Scientist: This site mixes exposed hydrophobic side chains on helices with charged groups and a neighboring loop. How does an antibody cover the greasy parts while satisfying the polar ones? The target is a BON domain-containing protein from a Planctomycetales bacterium.

Target sequence: MPALLNPNAPLLLNEVVNDLLQTSQDLQVRQVHCQTSGSELVLRGCVASFDTKQLAQHIATAACGMRQISNEIVVLPG

Starting antibody Fv: VH: QVQLVQSGAEVKKPGASVKVSCKASGYTFTDYPIHWVRQAPGQGLEWMGWINPKDGGTNYTQMFQGRVTMTRDTSISTAYMEVSRLRSDDTAVYYCARLPVLRMDDDDEDVWGKGTTVTVSS VL: QSALTQPPSASGSPGQSVTISCTGTSSDIGRLRVVSWYQQHPGKAPKLMIYENSERASGVPDRFSGSKSGNTASLTVSGLQAEDEADYYCSSPTSSGKVVFGGGTKLTVL

Structure prediction before any mutation:
């Protein structure tokens, strides 16, 4: 049980944010991915509305603040 | 010195509104969310919501949706929180805060205002 | 609708250790969600003690430690001192872009 005996598992910022996105009630937010790029977190994906893009950013912001987020989600309505 | 300075205590009647200010200094105001957290007498901390000072975007706890408005004025580095249709159970200390983020930098700490006591009584 | 459950009180004698729990579910704490811990003395604003489950905030003595296992985060205070008597709150971000606090634990130093 080596991995299960590490109660403070390494915190990769992108993995924490991706887990939050994957557990969203919004199905399109679950398809958004967070990647590390240099000192920034980049949000990528395609969603149908600005509200959904904003929700993804709120999720990342709650976890890691605003300073290091680049929201590159594309909005393709209809 | 990074600090958040809040407006003074308020006494209100049920049905009124209250607007609390929170002036930031010592850091770039538009780089961090401002959170609002309240605490009723003898009770725990209750997160109300936050505002993104750069674009004015907000996210509120469902319980306060429709009664709370968070705004800011970036020219004076000040955030505002207004609660309308006050009830006696809105009596609390209201804090503004810059809360910790994942992967805190060495120079980033939580910053709290001293709190603003709002008393709602007839 | 993730509530973070803390015992309402905890106590220990000077020099002893006490552990305060913060219990969620397999859908939140049991995943990669991070937990922070705050200390609050009467009449004062809260102060961050632990972030990212186990990292001490600047200036926090190493007798404060945090951990997370299963659905439970824990704050352990060792070498209890009178000044540790305070309320302690856990906190975590949510998948709706919000923040929740636990109900708080009043720590008494006997």
């Amino acid at each position: 049980m080596p991995a299960l005996l590490n109660p403070n598992a390494p915190l990769l910022l992108n993995e924490v944010v991706n887990d939050l996105l994957q557990t969203s009630q919004d199905l399109q937010v679950r398809q958004v991915h967070c990647q590390t790029s240099g000192s920034e977190l980049v949000l990528r994906g395609c969603v149908a509305s600005f509200d959904t893009k904003q929700l993804a950013q709120h999720i990342a912001t709650a976890a890691c603040g605003m300073r290091q987020i680049s929201n590159e989600i594309v909005v393709l309505p209809g | 010195q990074v600090q958040l300075v809040q407006s003074g205590a308020e006494v209100k009647k049920p049905g009124a509104s209250v607007k609390v200010s929170c002036k930031a200094s010592g850091y770039t105001f538009t780089d961090y969310p401002i959170h609002w957290v309240r605490q009723a007498p003898g009770q725990g901390l209750e997160w109300m919501g936050w505002i993104n000072p750069k674009d004015g975007g907000t996210n509120y706890t469902q319980m306060f949706q429709g009664r709370v408005t968070m705004t800011r004025d970036t020219s004076i580095s000040t955030a505002y929180m207004e609660v309308s249709r006050l009830r006696s159970d809105d009596t609390a200390v209201y804090y503004c805060a810059r809360l910790p983020v994942l992967r805190m930098d060495d120079d980033d700490e939580d910053v709290w205002g001293k709190g603003t006591t709002v008393t709602v009584s007839s | 609708q993730s509530a973070l459950t803390q015992p309402p009180s905890a106590s220990g004698s000077p020099g002893q250790s006490v552990t305060i729990s913060c219990t969620g579910t397999s859908s939140d704490i049991g995943r990669l969600r991070v937990v922070s811990w705050y200390q609050q003395h009467p009449g004062k604003a809260p102060k961050l003690m632990i972030y990212e489950n186990s990292e001490r905030a600047s200036g926090v003595p190493d007798r404060f430690s945090g951990s997370k296992s299963g659905n439970t985060a824990s704050l352990t205070v060792s070498g209890l001192q009178a000044e540790d008597e305070a309320d302690y709150y856990c906190s975590s971000p949510t998948s709706s872009g919000k923040v929740v606090f636990g109900g708080g634990t009043k720590l008494t130093v006997l």

Colleague: The structures and binding effects are all computed predictions, so they may be mistaken. H: and L: mark the antibody's heavy and light chains, each numbered sequentially, and unprefixed residues are the target's. Each trial is compared with the parent, the best design so far.

Scientist: Take valine in place of H:Pro33, which rests on Met66, and leucine in place of H:Met104, a CDR-H3 residue with no steady contact. Before I order them, do they hurt binding?

Colleague: No, they are predicted to help, and both join the parent. H:Val33 still meets Met66, while H:Leu104 packs against Leu13, Ser39 and Glu40 and its backbone hydrogen-bonds to Gln68. That added packing may explain the gain, though neither change is tested alone.

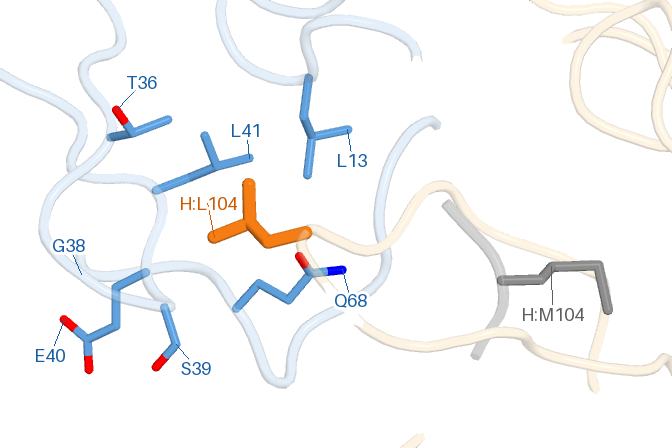
Leucine in place of H:Met104 near Leu13, Ser39, Glu40 and Gln68, with the old side chain gray, the new orange and target residues blue. Dashes in these pictures mark polar contacts in a single prediction; some don't hold up in repeat predictions, and the text doesn't count them.

Scientist: H:Asp106 has no steady contact, and L:Lys98 grazes Ala62. With glutamate in place of H:Asp106 and methionine in place of L:Lys98, how would the binder fare?

Colleague: Likely worse than the parent. Neither gains a contact, and H:Leu104 loses its bond to Gln68. The changed residues' own contacts don't explain the result.

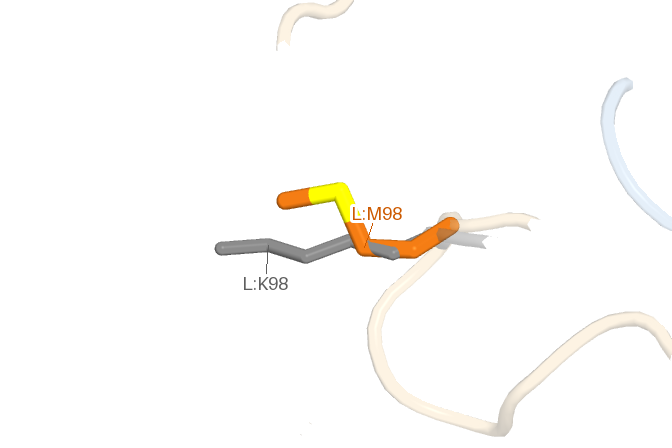
Methionine in place of L:Lys98, with no target residue close enough to draw.

Scientist: H:Leu102 lies against Leu13, Val16 and Cys64, with backbone hydrogen bonds to Ala63 and Gln68. What does valine in place of H:Leu102 do?

Colleague: It weakens predicted binding. Valine keeps Leu13, Val16 and the Ala63 bond but loses Cys64 and Gln68. It is probably too short to fill this hydrophobic patch.

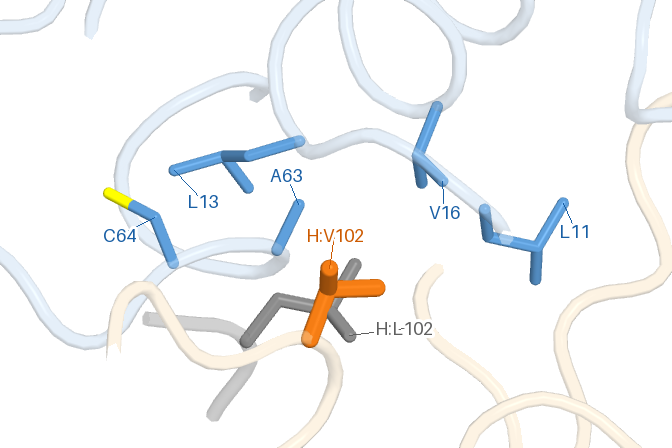
Valine in place of H:Leu102, with Leu13, Val16, Ala63 and Cys64.

Scientist: What's the likely effect of tyrosine in place of that same H:Leu102, plus phenylalanine in place of L:Gly97, which brushes His58, Ile59 and Ala62?

Colleague: A large predicted loss, with no reliable binding arrangement. Either ring might crowd the interface, and this trial cannot separate them.

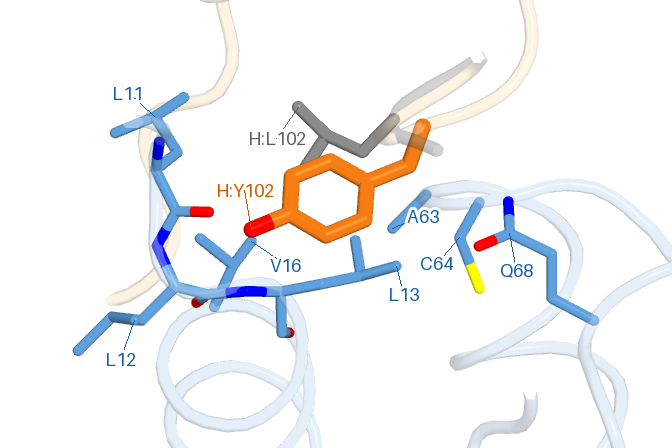
Tyrosine in place of H:Leu102, laid onto the parent's pose near Leu13, Val16 and Cys64.

Scientist: In CDR-H2, H:Asn52 and H:Pro53 both touch Met66. Would valine in place of H:Asn52 and leucine in place of H:Pro53 hurt?

Colleague: Yes, modelled binding suffers. H:Val52 only skims Thr61, H:Leu53 holds no steady contact, and H:Val33 also leaves Met66. Loop shape may matter more here than added hydrophobicity.

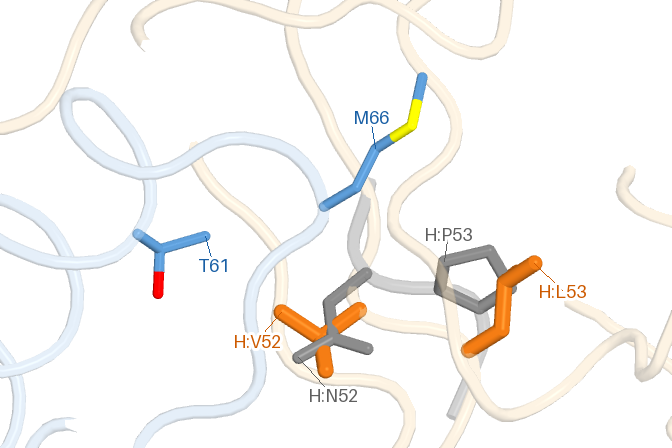
Valine in place of H:Asn52 and leucine in place of H:Pro53, with Thr61 and Met66.

Scientist: H:Tyr32 in CDR-H1 leans on Arg67 and hydrogen-bonds to it. Were the binder to carry phenylalanine in place of H:Tyr32, how would it compare?

Colleague: It is expected to do worse. The ring stays against Arg67, but the bond goes with the hydroxyl. Contacts with Gly65, Met66 and Gln68 also drop out elsewhere, so the cause is uncertain.

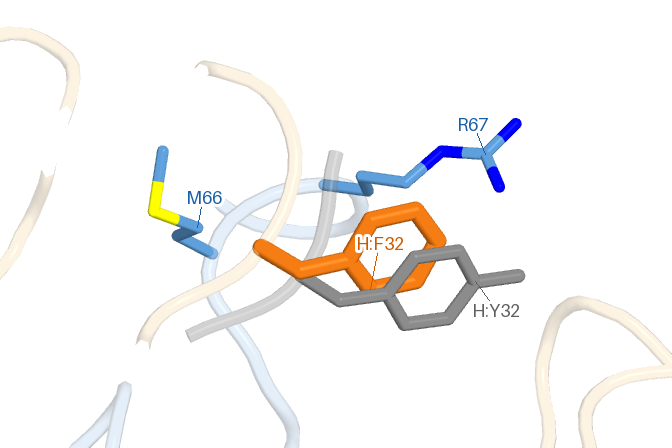
Phenylalanine in place of H:Tyr32, with Met66 and Arg67.

Scientist: What does phenylalanine in place of L:Gly97 do alone, where glycine just reaches the helix carrying His58?

Colleague: It greatly weakens predicted binding, again leaving no dependable pose. CDR-L3 probably lacks room for a ring or needs glycine's backbone freedom. This change could account for the earlier paired loss, so tyrosine at H:102 remains unjudged.

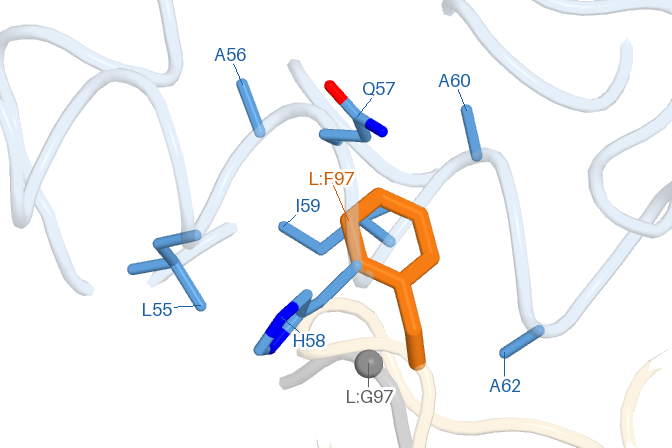
Phenylalanine in place of L:Gly97, laid onto the parent's pose near His58, Ile59 and Ala62.

Scientist: H:Asp31 packs against Arg67 and forms a salt bridge with it, while H:Asn59 grazes His58. What should I expect from glutamine in place of H:Asp31 and threonine in place of H:Asn59?

Colleague: A large loss in computed binding. H:Gln31 only brushes Met66 and Gln68, H:Tyr32 lets go of Arg67, and H:Thr59 still grazes His58. The missing negative charge is a plausible cause, but it isn't isolated.

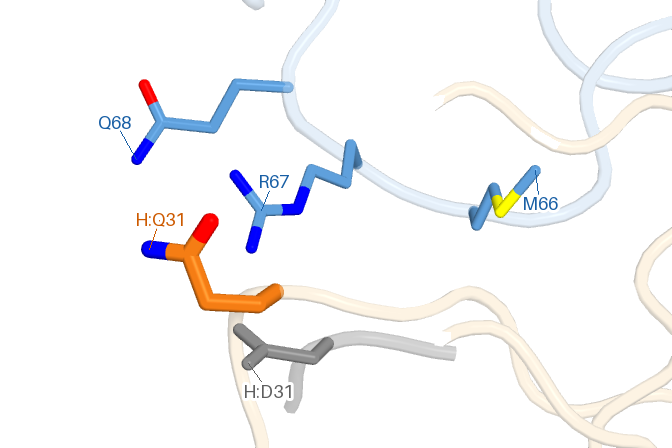
Glutamine in place of H:Asp31, with Met66, Arg67 and Gln68.

Scientist: L:Ser95 in CDR-L3 sits against Leu20 and Thr23. Before I order asparagine in place of L:Ser95, does it hurt?

Colleague: No, it helps in the prediction and enters the parent. Asparagine keeps both contacts, adds Ser24 and hydrogen-bonds to the Thr23 backbone, although L:Arg33 loses its bond to Thr23. A compact amide seems to suit this helix end, where backbone groups are available for bonding.

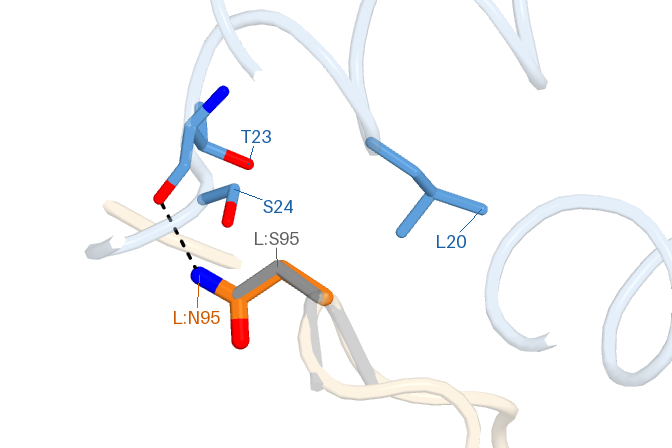
Asparagine in place of L:Ser95, with Leu20, Thr23 and Ser24.

Scientist: In CDR-L1, L:Arg31 touches Thr23 and forms a salt bridge with Asp19. L:Leu32 covers Glu15 and Asp19, its backbone bonding to the latter. How would lysine in place of L:Arg31 and glutamate in place of L:Leu32 fare?

Colleague: Likely worse than the parent. Lysine keeps the charge but loses the bridge, and glutamate retains only packing on Asp19. Putting an acid beside two target acids is probably unfavorable too.

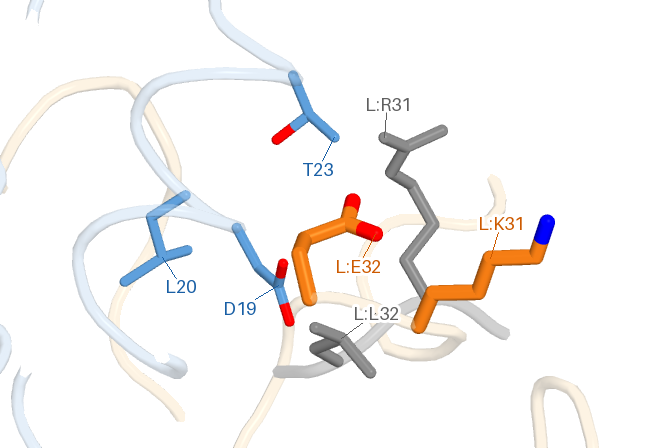
Lysine in place of L:Arg31 and glutamate in place of L:Leu32, with Asp19, Leu20 and Thr23.

Scientist: H:Leu104 meets Leu13, Ser39, Glu40 and Gln68, and L:Asn95 holds Leu20, Thr23 and Ser24. What do phenylalanine in place of H:Leu104 and serine in place of L:Asn95 do?

Colleague: Together they weaken predicted binding. The ring adds Leu41 but trades the Gln68 bond for packing, and serine loses Ser24. Undoing the asparagine could explain this without any fault in the ring.

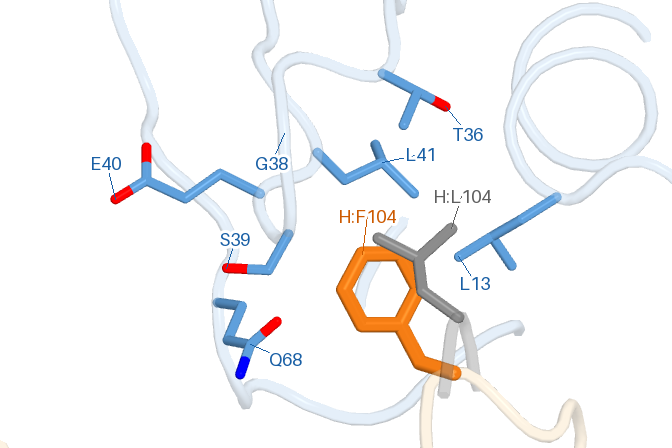
Phenylalanine in place of H:Leu104, with Leu13, Ser39, Glu40, Leu41 and Gln68.

Scientist: What's the likely effect of valine in place of L:Asn95, the residue bonded to the Thr23 backbone?

Colleague: A large predicted loss, with no trustworthy pose. Valine's side chain cannot hydrogen-bond, and its branching may fit poorly in this loop.

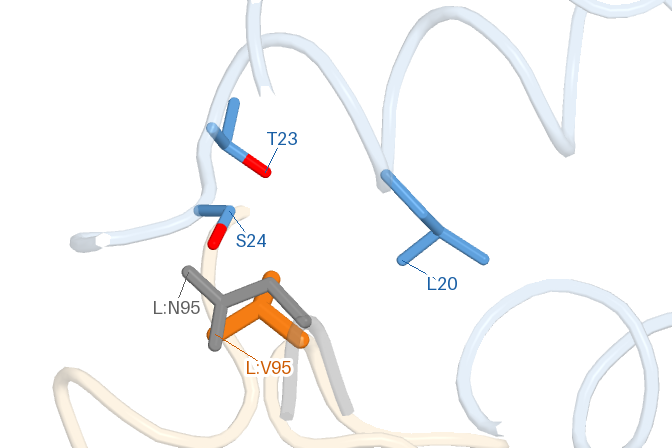
Valine in place of L:Asn95, with Leu20, Thr23 and Ser24.

Scientist: H:Asp55 has no steady contact. Would glycine in place of H:Asp55 hurt, paired with serine in place of L:Asn95 at that helix end?

Colleague: Yes, modelled binding suffers badly. Serine touches only Thr23, glycine has no steady partner, and H:Asp31 and H:Tyr32 both leave Arg67. Glycine might loosen CDR-H2, but the local contacts don't explain so large a drop.

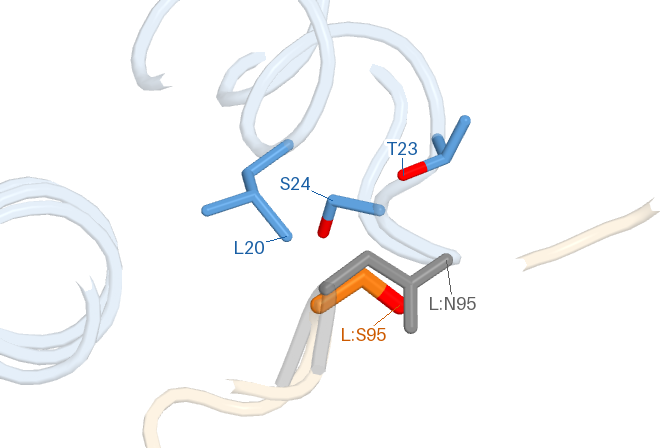
Serine in place of L:Asn95, with Leu20, Thr23 and Ser24.

Scientist: Suppose the binder carries leucine in place of L:Arg31, the partner of Asp19, and arginine in place of L:Asn95, the partner of Thr23. How does it compare?

Colleague: It is expected to be far worse, and the pose shifts. Leucine has no steady contact, while arginine keeps the Thr23 bond but none of the packing. Losing the salt bridge and the close fit may both contribute.

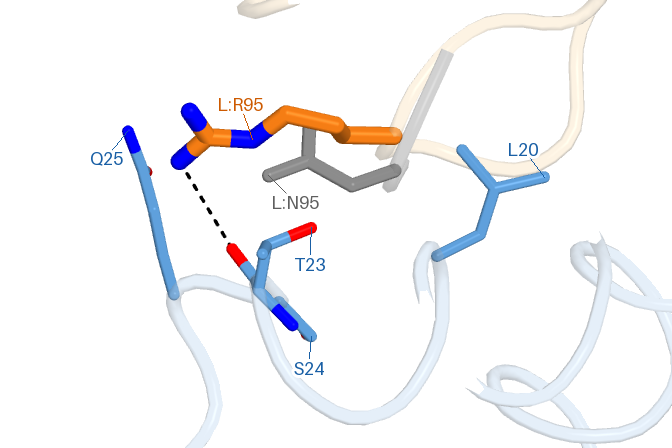
Arginine in place of L:Asn95, with Leu20, Thr23, Ser24 and Gln25.

Scientist: H:Arg103 sits near the like-charged Arg67, and L:Arg31 pairs with Asp19. What do tryptophan in place of H:Arg103 and glycine in place of L:Arg31 do?

Colleague: They weaken computed binding. Tryptophan reaches Leu13 and Leu41, glycine loses contact, and in a shifted pose L:Arg33 takes over the Asp19 bridge. Any benefit from removing the repulsion may be masked by the loss of L:Arg31.

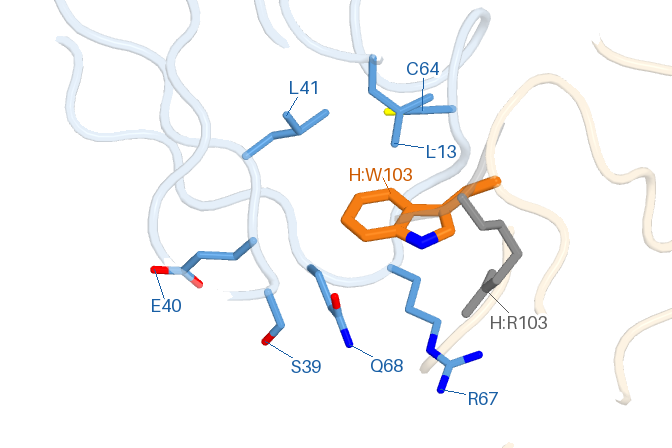
Tryptophan in place of H:Arg103, with Leu13, Leu41 and Arg67.

Scientist: The parent now has L:Asn95, and H:Tyr32 still leans on and bonds to Arg67. What's the likely effect of phenylalanine in place of H:Tyr32 here?

Colleague: No real difference is predicted, and the parent stays. The bond disappears again, but the ring and the other contacts hold. So the hydroxyl's value seems to depend on context.

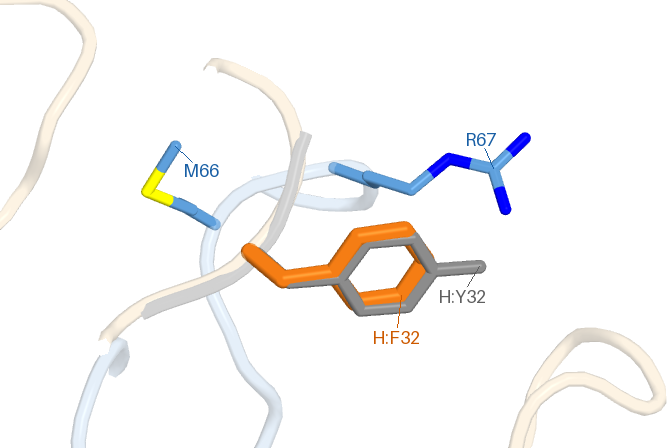
Phenylalanine in place of H:Tyr32, beside Met66 and Arg67.

Scientist: With H:Tyr32 on Arg67 and H:Asn52 on Met66, would tryptophan in place of H:Tyr32 and phenylalanine in place of H:Asn52 hurt?

Colleague: Yes, predicted binding suffers. Tryptophan moves from Arg67 to Met66, phenylalanine finds no steady contact, and H:Val33 and H:Pro53 lose Met66. The larger rings may fit this target loop poorly.

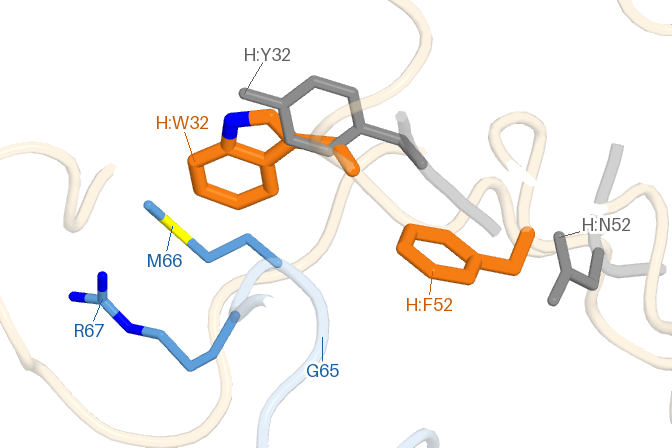
Tryptophan in place of H:Tyr32 and phenylalanine in place of H:Asn52, with Gly65, Met66 and Arg67.

Scientist: H:Asp105 has no steady contact, and L:Arg33 rests on Leu20. How would glutamate in place of H:Asp105 and valine in place of L:Arg33 fare?

Colleague: Likely better than the parent, so both are kept. The pose shifts, L:Val33 settles against Glu15, Val16 and Asp19, and H:Asn59 gains a hydrogen bond to His58. H:Glu105 only brushes Arg67. The compact valine may seat CDR-L1 better on the helix, though neither change is isolated.

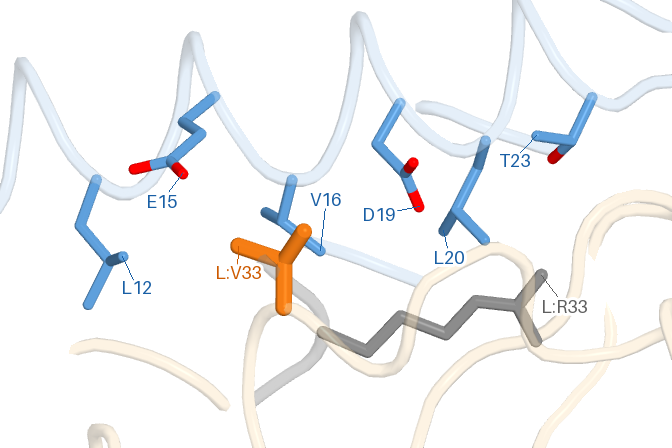
Valine in place of L:Arg33, with Glu15, Val16, Asp19 and Leu20.

Scientist: Which design comes out best overall?

Colleague: That one, carrying H:Val33, H:Leu104, H:Glu105, L:Val33 and L:Asn95. It is predicted to bind far better than the start, with a confidently modelled interface.

Final sequence: VH: QVQLVQSGAEVKKPGASVKVSCKASGYTFTDYVIHWVRQAPGQGLEWMGWINPKDGGTNYTQMFQGRVTMTRDTSISTAYMEVSRLRSDDTAVYYCARLPVLRLEDDDEDVWGKGTTVTVSS VL: QSALTQPPSASGSPGQSVTISCTGTSSDIGRLVVVSWYQQHPGKAPKLMIYENSERASGVPDRFSGSKSGNTASLTVSGLQAEDEADYYCSSPTNSGKVVFGGGTKLTVL

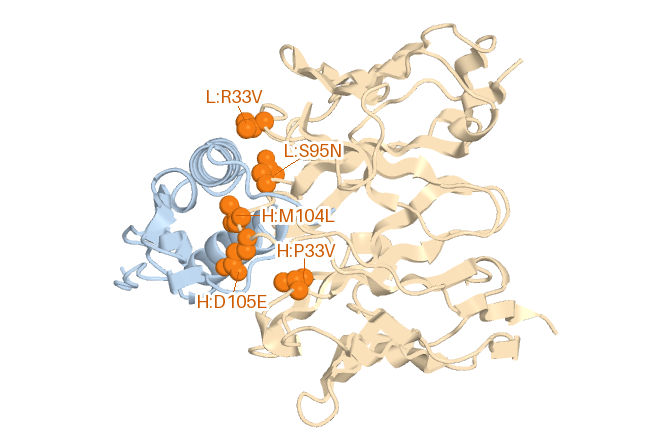
The whole final complex, with the target pale blue, the binder pale orange and side chains that differ from the start as orange spheres.

Scientist: So what does this target want from a binder?

Colleague: The predictions favor aliphatic side chains over its hydrophobic helix face. In the final pose, H:Leu102 covers Leu12 and Leu13, H:Leu104 covers Ala9, Leu13 and Met66, and L:Val33 and L:Val34 meet Val16. H:Trp50 and L:Pro93, both unvaried, rest on the helix running through His58 and Ala63.

Around that core, they favor matched polar partners: arginine at L:31 for Asp19, asparagine at L:95 for the Thr23 backbone, and tyrosine or possibly phenylalanine at H:32 for Arg67.

They disfavor phenylalanine at L:97 and valine at H:102 or L:95. On weaker evidence from paired changes, they also argue against replacing L:Arg31, neutralizing H:Asp31, making H:52 hydrophobic, or placing an acid beside Glu15 and Asp19.